The target was a bacterial protein containing an ArsR-type helix-turn-helix domain, and the binder was a 116-residue nanobody. All structures and binding outcomes reported here were computed, and none was measured.

Target sequence: MHAAQSRTDEQLRALADPTRRAIVAMVAQGEHPAGRIAESFAMTRPAVSRHLRVLRLAGLIAMREDGTQKLYTADLDTLRALSTWFAGFWDTGLPRLKDLAETEAKST

Starting nanobody: EVQLVESGGGLVQAGGSLGLSCSASGLTSRVLFTGWYRQAPGKQREFVARIHSGGSTDYADTVKGRFTISRDNAKNTVYLQMNSLKPEDTAVYYCSSLVTTASQYWGQGTLVTVSS

This is the structural model for those sequences.
Amino acid sequence: MHAAQSRTDEQLRALADPTRRAIVAMVAQGEHPAGRIAESFAMTRPAVSRHLRVLRLAGLIAMREDGTQKLYTADLDTLRALSTWFAGFWDTGLPRLKDLAETEAKST
Amino acid sequence: EVQLVESGGGLVQAGGSLGLSCSASGLTSRVLFTGWYRQAPGKQREFVARIHSGGSTDYADTVKGRFTISRDNAKNTVYLQMNSLKPEDTAVYYCSSLVTTASQYWGQGTLVTVSS
Repeated sequence: MHAAQSRTDEQLRALADPTRRAIVAMVAQGEHPAGRIAESFAMTRPAVSRHLRVLRLAGLIAMREDGTQKLYTADLDTLRALSTWFAGFWDTGLPRLKDLAETEAKST
Repeated sequence: EVQLVESGGGLVQAGGSLGLSCSASGLTSRVLFTGWYRQAPGKQREFVARIHSGGSTDYADTVKGRFTISRDNAKNTVYLQMNSLKPEDTAVYYCSSLVTTASQYWGQGTLVTVSS
């Protein structure tokens, strides 16, 4: 079983939902409790908690407890890794073309 | 096209007050929050205050008790009331909104200068 491939699949499935993408964007800009997220999206607490669980299991957000509140933040290292994974689709060709162009310019 | 336009910047003496406003036009998605950020010369942009669509607010520790963010939904305008201003508050102040499509929009900025 390819654990890295399974994790990427889970992340992509989690981000296919537009509400979850916006939740990630919101918590990328600081810690937020579930109640504030629910209020901002006009959703019930159980509905928000379901989205947060999907995002946590995919590793896209982290949670810490502060008294009776659970506080959520984006996992920026995981998001950067996913960004690098996307970049792999074109970076294998683009740096090579750039290198060839720079080599050709120096030879003239 | 989404536009955020800040206004109200200017020169004010230390200890004085100034009100900024941020008018939004062209928004087609729900706003999750609107915030104020500032950038002093030679420094990184820093968070100042934000107001969430449900009305709750957050403030940077450096401005708590002096600054108040509020919203007029009828005018699509967010305000930042700045009291007890210090020279350290001198910066370009930017308004920014995050919407439900995960897009973030920025205004052009308004300069606030606090003289001693």

The modelled site comprised helical target residues, including A25, M26, R36, E39, S40 and F41, and the intervening loop from Q29 to P33. Residues were numbered sequentially along each chain, not by an antibody convention.

## Round 1: H52Y

In terms of predicted binding, H52Y in CDR2 was an improvement over the starting design. The histidine had rested against target R36. The tyrosine kept that contact, reached target M26 and H32, and hydrogen-bonded to H32, suggesting that a longer ring with a polar tip suited this mixed surface.

Binder F33 and R50 also gained contact with target H32, and the G54 backbone bonded to target E39, while R50 lost its bond to the target Q29 backbone. This variant became the parent, the design on which further changes were made.

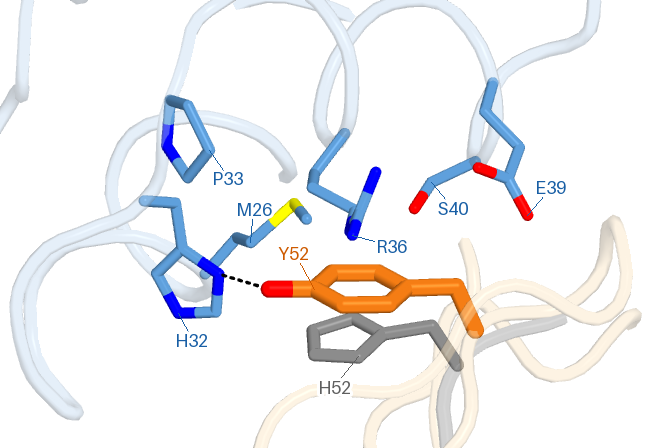
H52Y with target M26, H32, R36 and E39, showing the old side chain in gray, the new one in orange and target residues in blue. In every panel, a dashed line is a polar contact in that particular model; the text goes by what most predictions agree on, which may be fewer bonds.

## Round 2: F33Y

F33Y in CDR1 had a neutral influence on computed binding and was not kept. Either ring lay against target M26 and H32, and the added hydroxyl found no partner on the target. Binder Y52 lost contact with target M26, and Q104 lost its hydrogen bond to target Q29, at no evident cost.

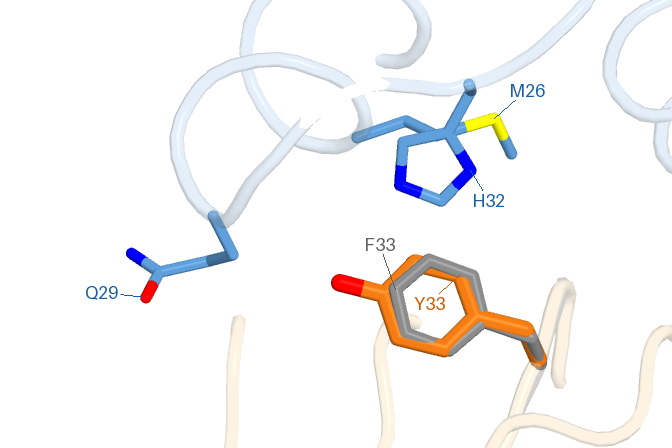
F33Y with target M26, Q29 and H32.

## Round 3: S56V

S56V in CDR2 rendered the binder less sticky toward the target in the model and was dropped. The serine had contacted target R36 and hydrogen-bonded to E39 through both backbone and side chain. The variant adopted a different pose, with valine against target P18, so the serine hydroxyl may have helped hold the original arrangement.

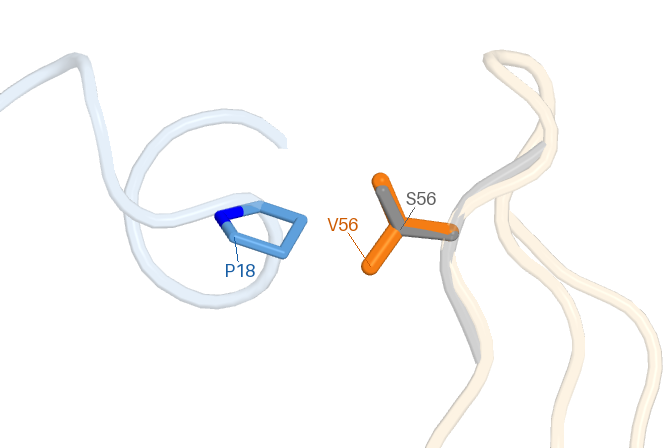
S56V with target P18, the old binder superimposed on the new pose.

## Round 4: L98W

The L98W variant was expected to bind less tightly than the parent, which was retained. This CDR3 leucine had sat against target A25 and M26, whereas the variant could not be placed reliably. The indole was probably too bulky for that nonpolar patch.

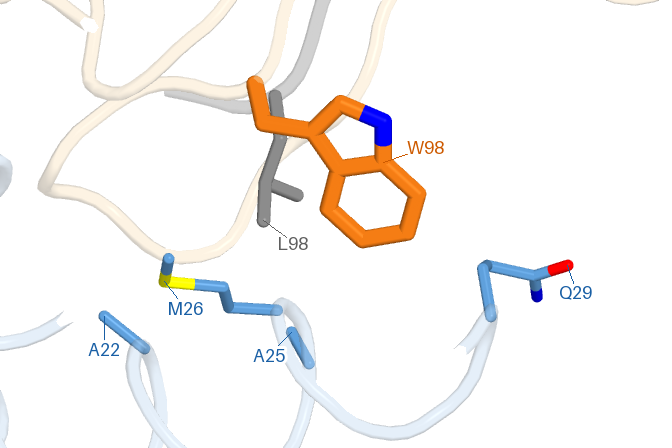
L98W with target A22, A25, M26 and Q29.

## Round 5: T57D

T57D in CDR2 made little difference to predicted binding and was not adopted. The threonine backbone had hydrogen-bonded to target R36, while the aspartate only grazed that residue. Adding a negative charge near the arginine produced no new salt bridge.

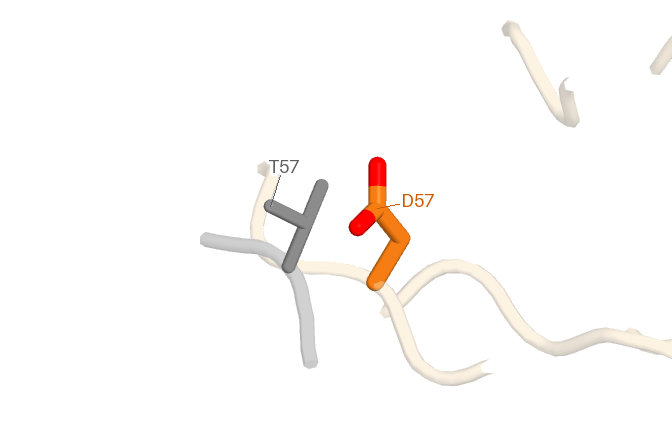
T57D, with no target residue near enough to be drawn.

## Round 6: L98Y

For modelled binding, L98Y was a step backward from the parent and was discarded. The leucine's contacts with target A25 and M26 gave way to a complex with no dependable arrangement. As with tryptophan, an aromatic ring appeared too large here.

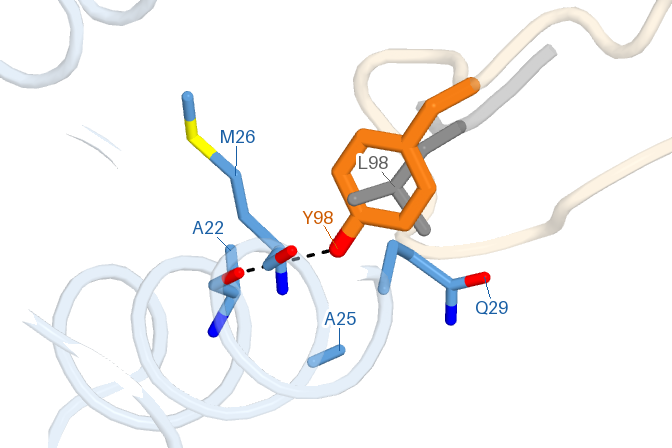
L98Y with target A22, A25, M26 and Q29.

## Round 7: Q104A

Q104A in CDR3 favored predicted binding and joined H52Y in the parent. The glutamine had lain against target Q29 and hydrogen-bonded to it, whereas alanine scarcely reached it. Elsewhere, binder L32 gained packing against target M26, as did D58 against target R36. The smaller side chain may have let the rest of the interface settle, outweighing the lost bond.

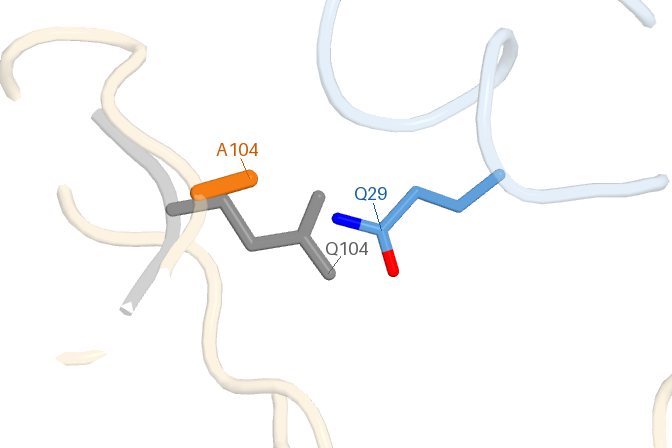
Q104A with target Q29.

## Round 8: L32Q

L32Q in CDR1 greatly weakened the binder's computed hold on the target and was rejected. The leucine had nestled among target M26, S40 and F41, and with glutamine no trustworthy pose emerged. A polar amide is costly to bury, which probably made it a poor match for this largely hydrophobic surface.

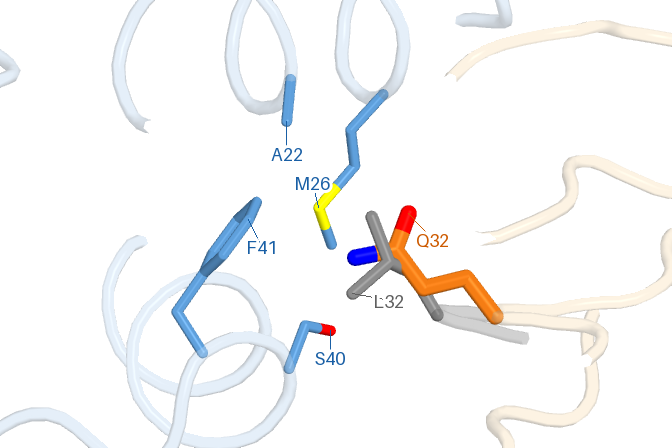
L32Q with target A22, M26, S40 and F41.

## Round 9: Y52W

The Y52W variant was predicted to bind less tightly than the parent and was set aside. The tyrosine had contacted target H32 and R36, with a hydrogen bond to H32. Tryptophan instead met target R21 and A25 in another pose. Its wider ring, lacking the hydroxyl, apparently could not reproduce the tyrosine's fit.

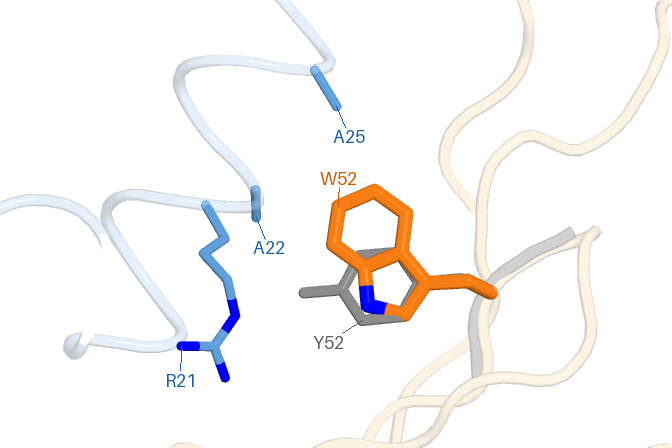
Y52W with target R21, A22 and A25, the old binder superimposed on the new pose.

## Round 10: T57V

T57V was inconsequential for modelled binding, and the parent stood. Valine preserved the backbone hydrogen bond to target R36. Together with T57D, this suggested that the side chain here contributed little.

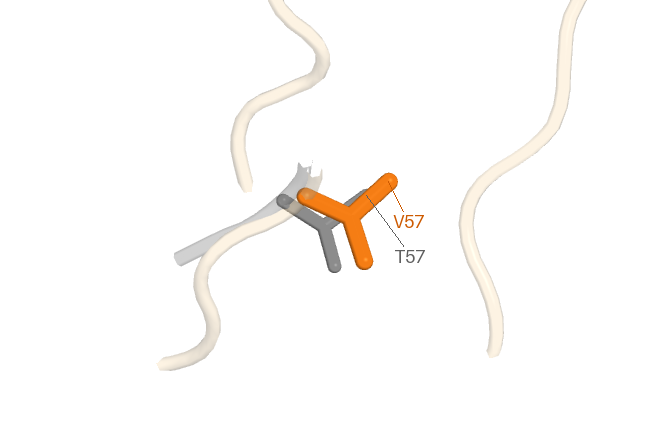
T57V, with no target residue within drawing range.

## Round 11: G55Y

In terms of computed binding, G55Y in CDR2 was neither a gain nor a loss, and it was not carried forward. The glycine backbone had hydrogen-bonded to target E39. The tyrosine made no consistent target contact, and the binder took up a different pose. The contacts did not explain the unchanged outcome.

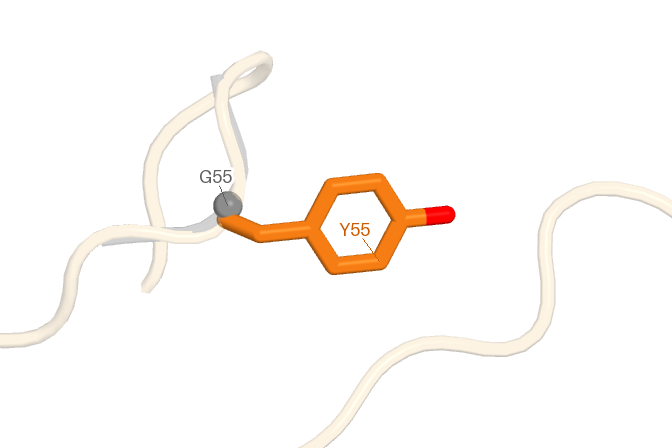
G55Y, with the old binder superimposed on the new pose and no target residue near enough to be drawn.

## Round 12: Y52K

Y52K strongly disfavored predicted binding and was discarded. Tyrosine had engaged target H32 and R36, but the lysine variant had no well-defined placement. Loss of the ring and its hydrogen bond, along with a positive charge beside target R36, was a plausible cause.

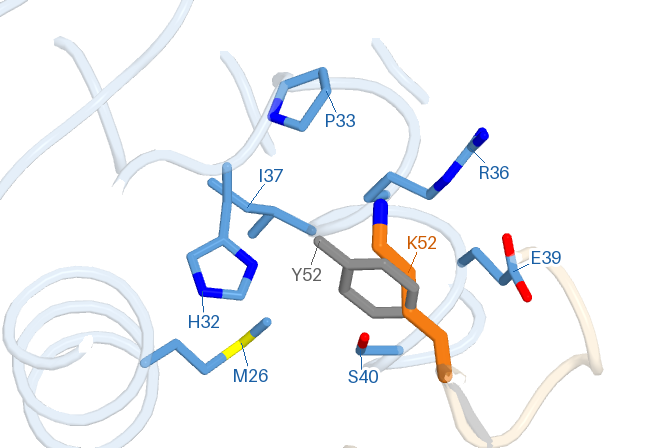
Y52K with target M26, H32, R36 and E39, the variant superimposed on the parent's pose.

## Round 13: L98V

L98V rendered the binder much stickier in the model and was added to the parent alongside H52Y and Q104A. Valine retained the leucine's contacts with target A25 and M26 and also met Q29. Binder R50 gained hydrogen bonds to target H32 and the Q29 backbone, while the G54 and G55 backbones lost theirs to target E39.

Given the results with tryptophan and tyrosine, a compact hydrophobic side chain probably allowed closer seating against the target loop.

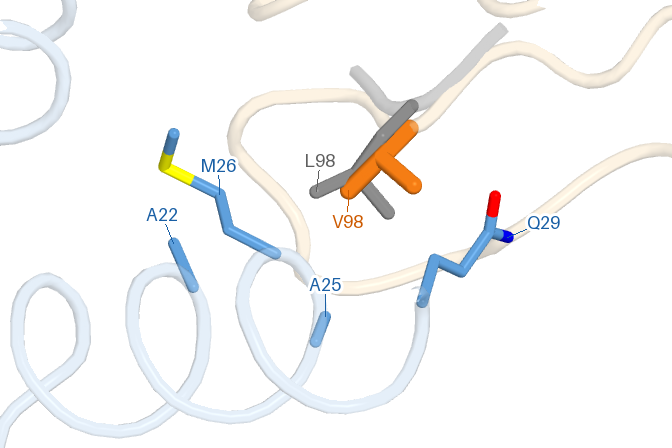
L98V with target A22, A25, M26 and Q29.

## Round 14: A104F

The A104F variant was expected to bind more weakly than the parent, so alanine stayed. Where alanine had only brushed target Q29, phenylalanine pressed against A25, A28 and Q29, and binder R50 lost its hydrogen bond to target H32. As with glutamine, added bulk here seemed to buy local contact at the expense of fit elsewhere.

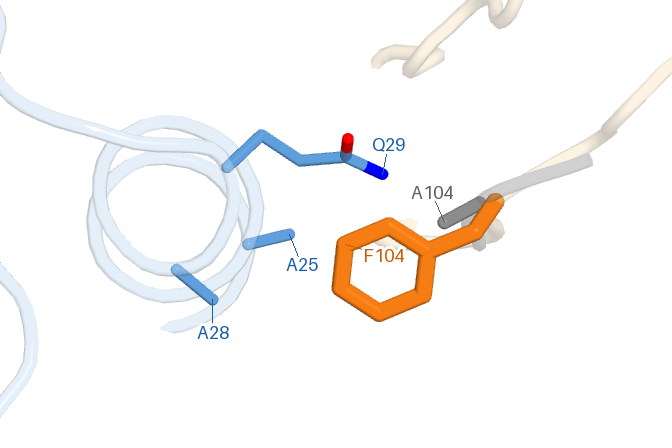
A104F with target A25, A28 and Q29.

## Round 15: R50N

R50N in CDR2 left predicted binding about level and was not kept. The arginine had hydrogen-bonded to target H32 and the backbones of Q29 and E31, whereas asparagine hardly reached H32. Binder Y37 and S96 also lost their bonds to target Q29.

New hydrogen bonds may have compensated, linking the binder's L32 backbone and S53 to target S40, and its G54 backbone to target E39.

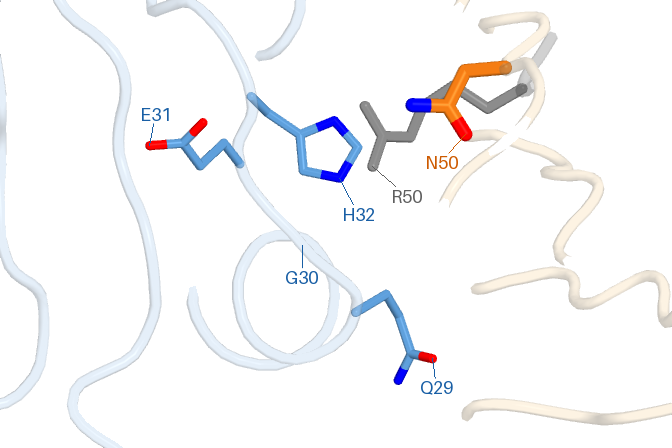
R50N with target Q29, G30, E31 and H32.

## Round 16: Y52R

For computed binding, Y52R was a large step backward, and the parent was retained. The tyrosine had spanned target M26, H32 and R36 and bonded to H32, while arginine yielded no credible pose. The resemblance to lysine supported the inference that a flexible, positive side chain was unsuited to the surroundings of target R36.

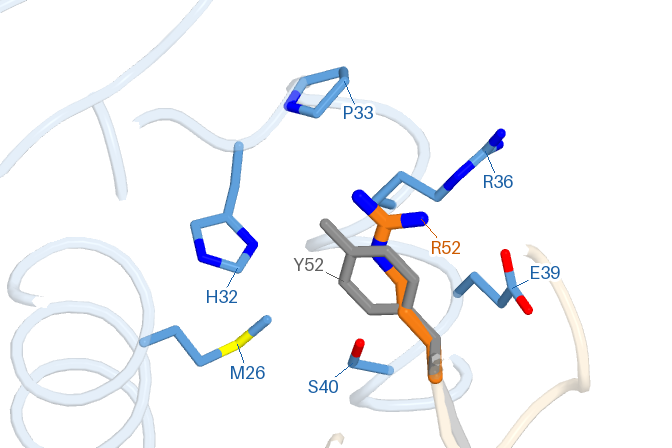
Y52R with target M26, H32, R36 and E39, the variant superimposed on the parent's pose.

## Final design and target preferences

The best design carried H52Y, L98V and Q104A. It was predicted to bind far better than the starting nanobody, and its interface was modelled with confidence.

Final sequence: EVQLVESGGGLVQAGGSLGLSCSASGLTSRVLFTGWYRQAPGKQREFVARIYSGGSTDYADTVKGRFTISRDNAKNTVYLQMNSLKPEDTAVYYCSSVVTTASAYWGQGTLVTVSS

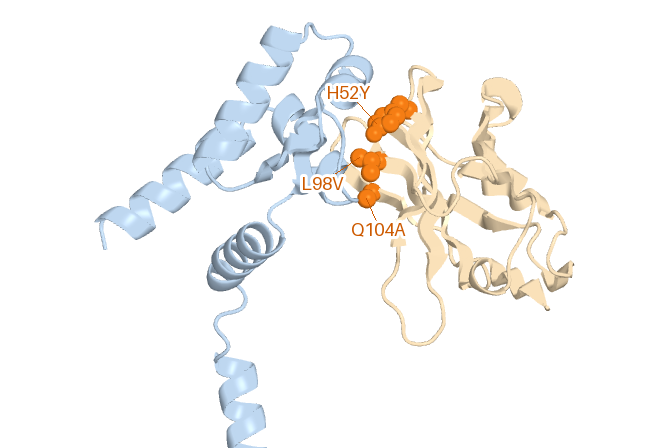
The whole final complex, with the target in pale blue, the binder in pale orange and side chains that differ from the start as orange spheres.

The predictions favored a hydrophobic cluster around target M26, formed by binder L32, F33 and a compact valine at 98. They also favored tyrosine at binder position 52, bridging target M26, H32 and R36, serine at 56 for hydrogen bonding to target E39, and a small side chain at 104.

Around this core, binder D58 formed a salt bridge with target R36, and binder Y37, S96 and W106 engaged target Q29, although none of these was varied. Binder R50 bonded to the target loop but could be exchanged for asparagine, and the changes tried at 33, 55 and 57 were likewise neutral.

The predictions disfavored a polar amide at binder position 32, a positive charge or tryptophan at 52, valine at 56, and aromatic bulk at 98 or 104. At those two CDR3 positions, the smallest side chain tried gave the best predicted binding.